# Fitting a minibinder to a cupin surface

The binder covers a patch made mostly of loops, with a few strand residues, on a cupin type-2 domain-containing protein from Dikarya. Prolines and other nonpolar side chains lie there among polar groups and exposed backbone. Every structure and outcome here is computed, not measured in an assay.

Target: MANFPTPSSEPPKHEMQHFPDMTTALPSESGEFRRVLWTGLYSQVVLMTIPVDGDIGEEVHTVDQILTFTSGKGLAQVGGEEQEVKAGDMVIVPAGTKHQFLNKGPTPLILYTVYSPAEHKPTTVHRTKEEGDREEEEGIDEAPAWSRRSKEQNEKEGWVKGE

Starting binder, 92 residues: GEEEERRIALELINKILLNLIRFVMEVGLYDELYEIVEEIGEAAVSNDIEEAIELLEEFIEEARERSEDSEEYIETFERYLEIIKERAERQR

The two are predicted to dock like this:
Amino acid sequence: MANFPTPSSEPPKHEMQHFPDMTTALPSESGEFRRVLWTGLYSQVVLMTIPVDGDIGEEVHTVDQILTFTSGKGLAQVGGEEQEVKAGDMVIVPAGTKHQFLNKGPTPLILYTVYSPAEHKPTTVHRTKEEGDREEEEGIDEAPAWSRRSKEQNEKEGWVKGE
Amino acid sequence: GEEEERRIALELINKILLNLIRFVMEVGLYDELYEIVEEIGEAAVSNDIEEAIELLEEFIEEARERSEDSEEYIETFERYLEIIKERAERQR
């Protein structure tokens, strides 16, 4: 992840964020189940690695999730449907949809995902799935309040100005 | 115990595979070399250590032949090979 911007816990400034070579973006050398790259007012970009023999457990999120796979092979289970996935594929999980992703290959399954709105703390790094499950249970991996506001509220409070 | 040893082995395998993938992606050899990485992964999850060693040796040779910018990666891969060989010797 050389040359990526450093994540910030503050609301984003009105400045470009450039993530070079996202199609070949990789975790650190140690491998990380989840690393938040950027959090905005309405979306969040996260890099994920599902280890060999691993999964993203069955969940229902109240946010949209767009997963783009960059390496490996897996199985997407979304809304009672199954789809084999591979590098180059994208899967959209609409809010309120039950889903699970399984690594079905002999190599790590690597993807970046966009949540809309944010799901995790802006600086979150989980080395393992178990670490992430524990932090969720403890209530310490929560998206910031400023990422949960409506467009109308953000405009009224002066965070953004349309037109 | 046996569960802890398996978990440690899986962590090592995933780390090695990620670094092989990092190399092939960063030097633009994914189409050429990813199949060998898959074969290494298959050998590793099947506990076929002799095959994993042989495949990693093949991977290192291909990496040397195909990329002039690979020296730091090659040193890392040769260190992985040493670790795997030492682990195999201790299990005898």

Initially, binder helix 1 reaches target T24, L26, P51, V52 and P108, while helix 2 meets target K73, P106 and T107. Each step makes swaps in the binder and is compared with the running best, beginning with this design.

## Step 1: L17Y/E42S

Problem: What do tyrosine in helix 1 and serine in helix 2 do?

Solution: The variant ranks far lower and is dropped. Binder L17 originally rests on target P108, and binder E42 on target P106. The variant cannot be placed reliably, so contacts cannot explain the loss.

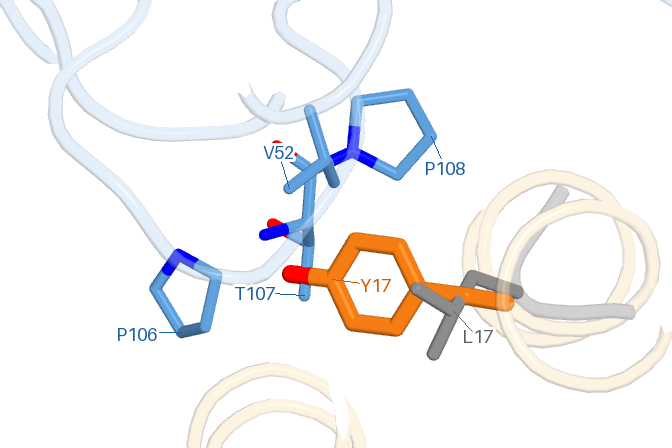
L17Y overlaid on the earlier pose near target V52, P106, T107 and P108, with the old side chain gray, the new one orange and target residues blue. Here and below, any dashes link polar atoms that lie close in one sampled model; some don't hold up in repeat predictions, and the text doesn't count them.

## Step 2: R22K/Y30E

Problem: How does the binder fare with lysine in helix 1 and glutamate in helix 2?

Solution: It ranks about level, and the start remains the running best. Binder K22 lies against target L26 as arginine does, plausibly because both have long hydrocarbon stems. Binder Y30 only grazes target S71, G72 and A87 here, so glutamate may have little to lose.

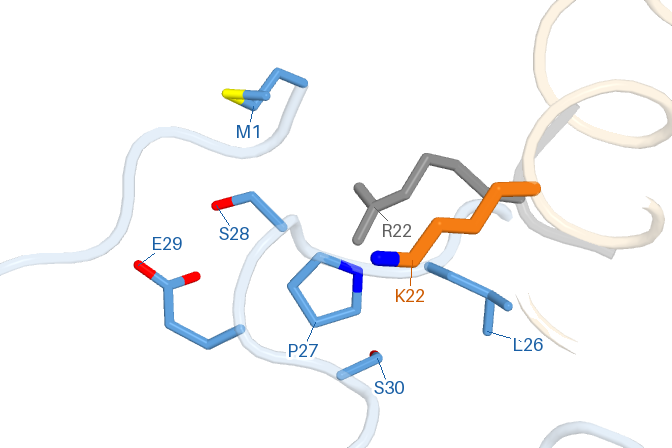
R22K beside target L26, P27, S28 and E29.

## Step 3: V45L/E50D

Problem: What follows from lengthening a helix 2 side chain and shortening one in helix 3?

Solution: The pair scores far above the start and becomes the running best. Binder V45 hardly reaches target V52, whereas leucine settles against both V52 and P106, a natural nonpolar match. Binder position 50 has no persistent target contact either way. Better packing is a plausible explanation, though neither swap is tested alone.

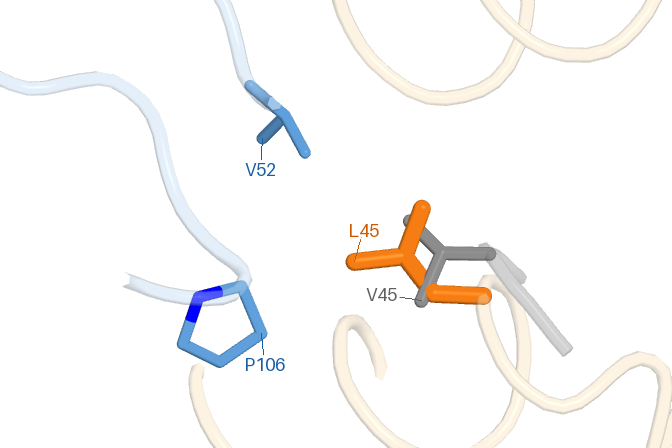
V45L beside target V52 and P106.

## Step 4: Y34H/L45M

Problem: How do histidine and methionine compare in helix 2?

Solution: They are predicted to destabilize the complex and are not kept. Binder Y34 leans on target T107 and hydrogen-bonds to it, while the smaller histidine holds no lasting contact. Binder M45 retains target V52 but loses P106. Either loss could matter.

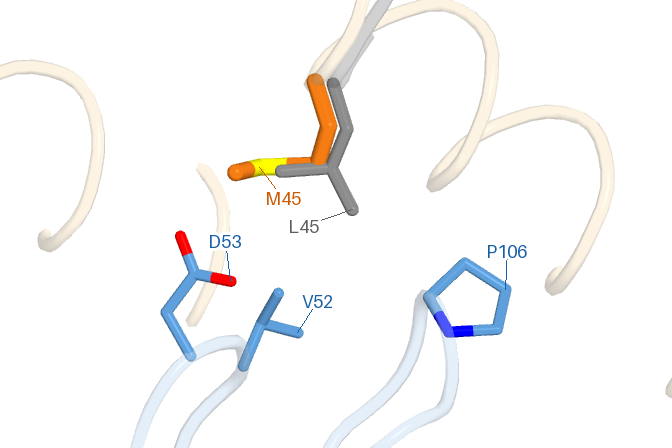
L45M beside target V52, D53 and P106.

## Step 5: R22N/L45E

Problem: What happens with an amide in helix 1 and an acid in helix 2?

Solution: The design scores far below the running best and is discarded. Binder R22 runs along target L26 through E29, bonding to backbone, but asparagine reaches only L26. Binder E45 still touches target V52 and P106, yet its negative charge sits near target D53, suggesting repulsion. Binder N14 also loses its packing on target P51 and V52.

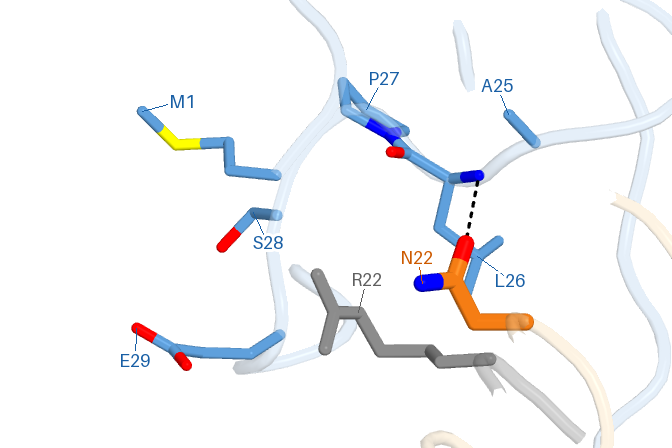
R22N beside target L26, P27, S28 and E29.

## Step 6: G41N/E42M

Problem: What comes of changing these neighbors in helix 2?

Solution: The result ranks far lower, leaving the running best unchanged. Beforehand, binder G41 skims target P106 and binder E42 lies against it. Asparagine might crowd a spot where glycine fits, but the variant has no trustworthy pose to show this.

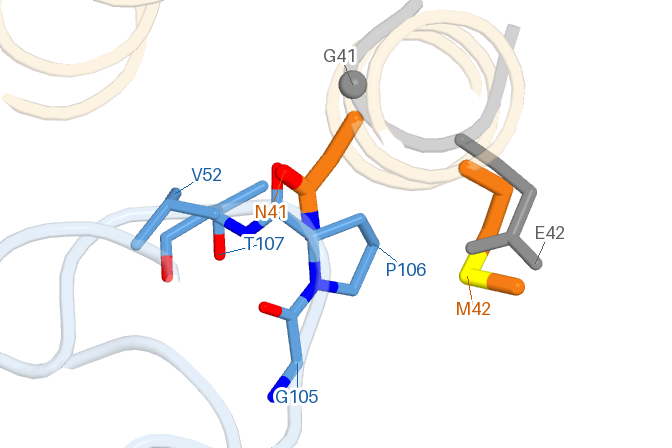
G41N/E42M overlaid on the earlier pose near target V52, G105, P106 and T107.

## Step 7: L17M/E42Y

Problem: What is the effect of methionine in helix 1 with tyrosine in helix 2?

Solution: The pair is predicted to stabilize the complex and is carried forward. At binder position 17, contact moves from target P108 to T107, which binder I21 now also meets. Binder Y42 keeps the contact with target P106. Aromatic rings often sit well on proline, which may help, but the two contributions cannot be separated.

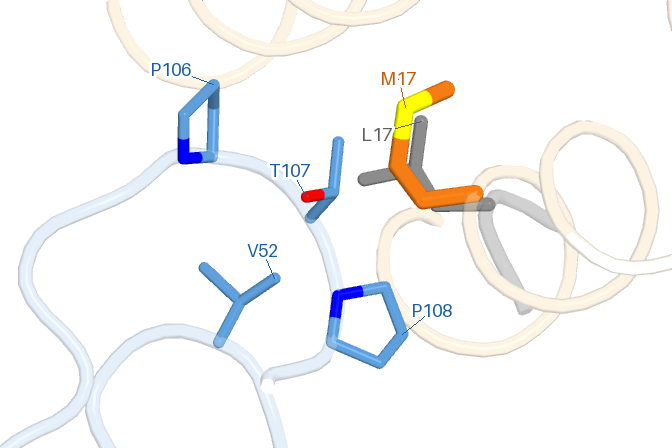
L17M beside target V52, P106, T107 and P108.

## Step 8: M25Q/Y34W

Problem: How do glutamine in helix 1 and tryptophan in helix 2 perform?

Solution: The ranking is essentially unchanged, so neither is adopted. Binder M25 touches target T24, L26 and S71, while glutamine keeps L26 and hydrogen-bonds to the T24 backbone. Binder W34 still covers target T107 but lacks tyrosine's hydrogen bond, and binder Y30 loses its hold on target S71 and G72. Gains and losses may cancel.

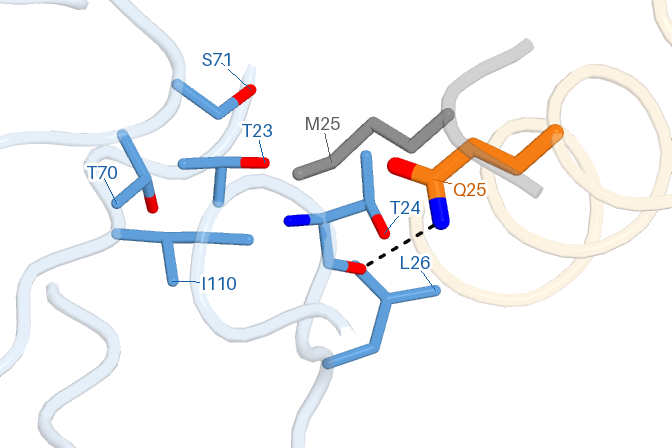
M25Q beside target T24, L26, T70 and S71.

## Step 9: R22Y/Y34N

Problem: What if helix 1 gains a tyrosine and helix 2 loses one?

Solution: This variant ranks far lower and is set aside. Binder Y22 trades arginine's bond to the target P27 backbone for bonds to S28, S30 and G31. However, binder N34 loses tyrosine's contacts with target G72 and T107, and binder N14 leaves target P51 and V52. The new bonds apparently do not compensate.

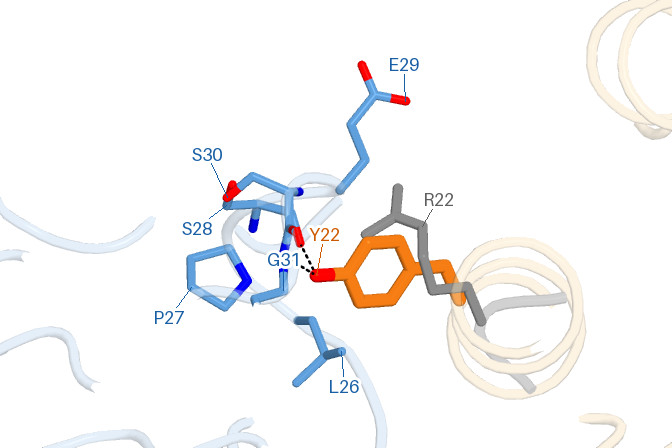
R22Y beside target L26 through G31.

## Step 10: M25Q/A44L

Problem: How does glutamine in helix 1 fare alongside leucine in helix 2?

Solution: The design scores above the running best and replaces it. Binder Q25 keeps methionine's packing on target T24 and L26, gives up S71, and hydrogen-bonds to the target T70 backbone, which methionine's side chain is poorly suited to do. Binder position 44 makes no regular target contact before or after. The new bond may help, but M25Q also appears in the level result of step 8, so credit stays with the pair.

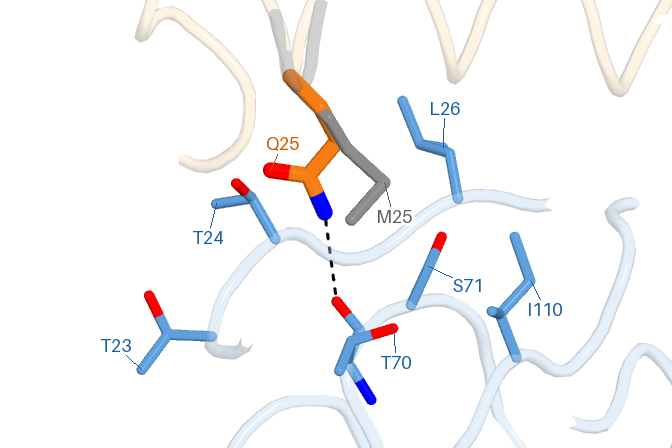
M25Q beside target T24, L26, T70 and S71.

## Step 11: R22Y/E38P

Problem: What do tyrosine in helix 1 and proline in helix 2 bring?

Solution: They are predicted to destabilize the complex greatly, and both are dropped. Binder E38 forms a salt bridge with target K73 and rests on P106. Proline removes that charge, only brushes target P106 and T107, and may distort the helix. Binder Y22 keeps arginine's backbone bond to target P27 but not to S28.

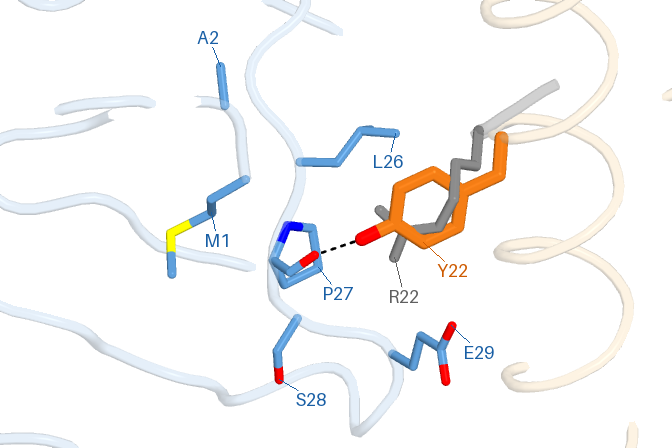
R22Y beside target L26, P27, S28 and E29.

## Step 12: R22Y/E26M

Problem: What results from placing tyrosine and methionine a turn apart in helix 1?

Solution: The variant scores far below the running best, which stands. Binder Y22 keeps arginine's backbone bonds to target P27 and S28 and adds E29. Binder M26 exchanges glutamate's bond to the target M1 backbone for packing on target L26. These contacts do not readily explain so large a fall.

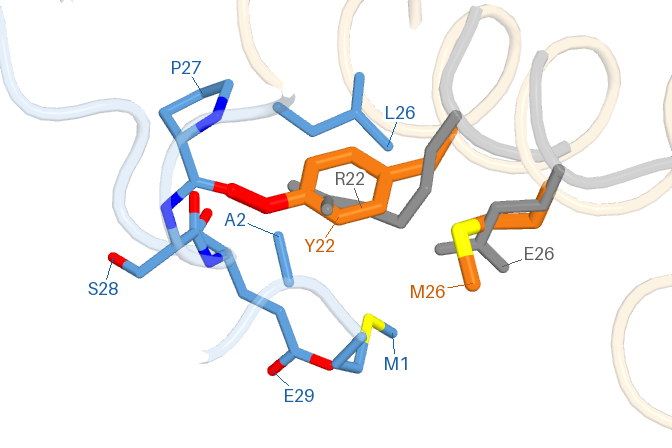
R22Y/E26M beside target M1, L26, P27, S28 and E29.

## Step 13: N14I/L45F

Problem: How do isoleucine in helix 1 and phenylalanine in helix 2 fare?

Solution: The pair ranks far lower and is not retained. In the running best, binder N14 and L45 both touch target V52, and N14 bonds to its backbone. Isoleucine's side chain cannot hydrogen-bond, and phenylalanine may be too bulky. With no dependable pose, these remain guesses.

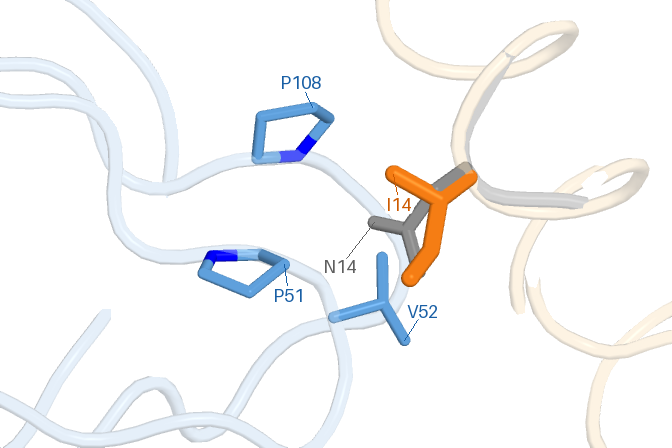
N14I overlaid on the earlier pose near target P51, V52 and P108.

## Step 14: Y34Q/L45I

Problem: What do glutamine and isoleucine change in helix 2?

Solution: They are predicted to destabilize the complex, so the running best stays. Binder I45 meets target V52 and P106 as leucine does. Binder Q34 loses tyrosine's hold on target T107, echoing histidine and asparagine, and binder Q25 slips from target L26 and T70. Position 34 may need a large ring.

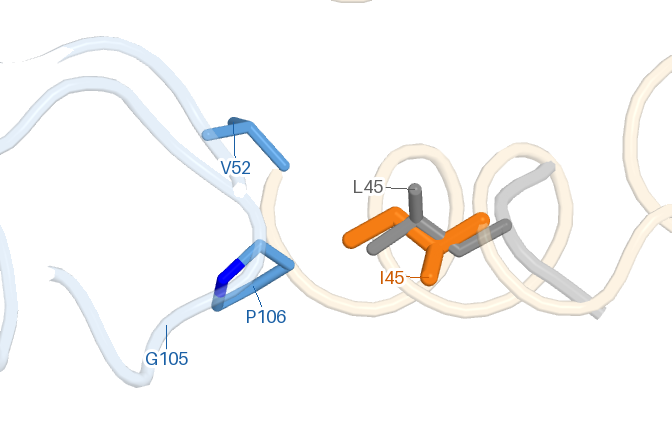
L45I beside target V52, G105 and P106.

## Step 15: L18W/E26L

Problem: What happens with tryptophan and leucine in helix 1?

Solution: The design ranks lower and is left behind. Binder L18 touches target P27 and P108, while tryptophan spreads further, including to target L26, T49 and I110. Binder L26 meets target T24 but loses glutamate's bond to target M1, and binder Q25 leaves target L26. Broader contact does not guarantee a better rank.

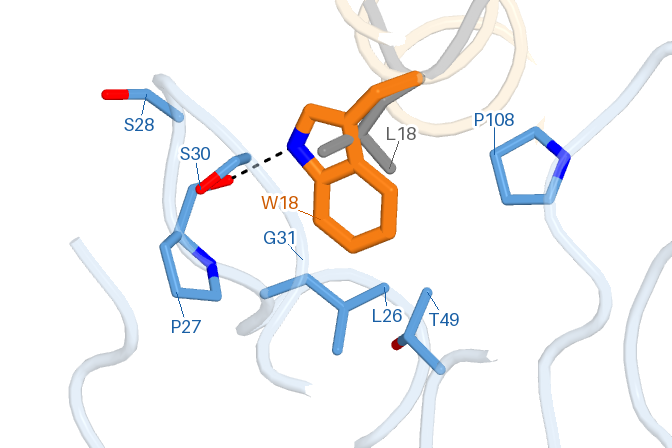
L18W beside target L26, P27, T49 and P108.

## The resulting design

The overall best comes from step 10 and carries L17M/M25Q/E42Y/A44L/V45L/E50D. It ranks far higher than the start, with a confidently predicted interface.

Final binder: GEEEERRIALELINKIMLNLIRFVQEVGLYDELYEIVEEIGYALLSNDIDEAIELLEEFIEEARERSEDSEEYIETFERYLEIIKERAERQR

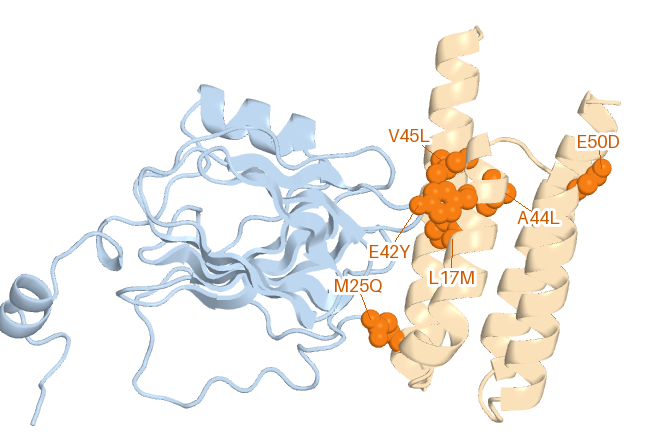
The final complex, with the target pale blue, the binder pale orange and side chains that differ from the start as orange spheres.

## What this target wants

Because all swaps come in pairs, these preferences are inferences. Around target V52, P106, T107 and P108, the predictions favor moderate nonpolar side chains at binder M17, L18, I21 and L45, together with the ring of Y42. Binder position 34 seems to need a large aromatic against target T107, preferably tyrosine.

The favored design also pairs polar groups with specific partners. Binder E38 bridges to target K73, and binder N14, Q25, E26 and Y30 bond to the backbone of target V52, T70, M1 and G72, respectively. Along target L26 to S28, a long, positively charged side chain appears to suit binder position 22.

The predictions disfavor variants with tyrosine at binder position 22, smaller polar residues at 34, nonpolar residues at 26, proline at 38, or negative charge at 45 near target D53. They also suggest caution in replacing binder N14 or G41, or placing a large ring at 17, 18 or 45.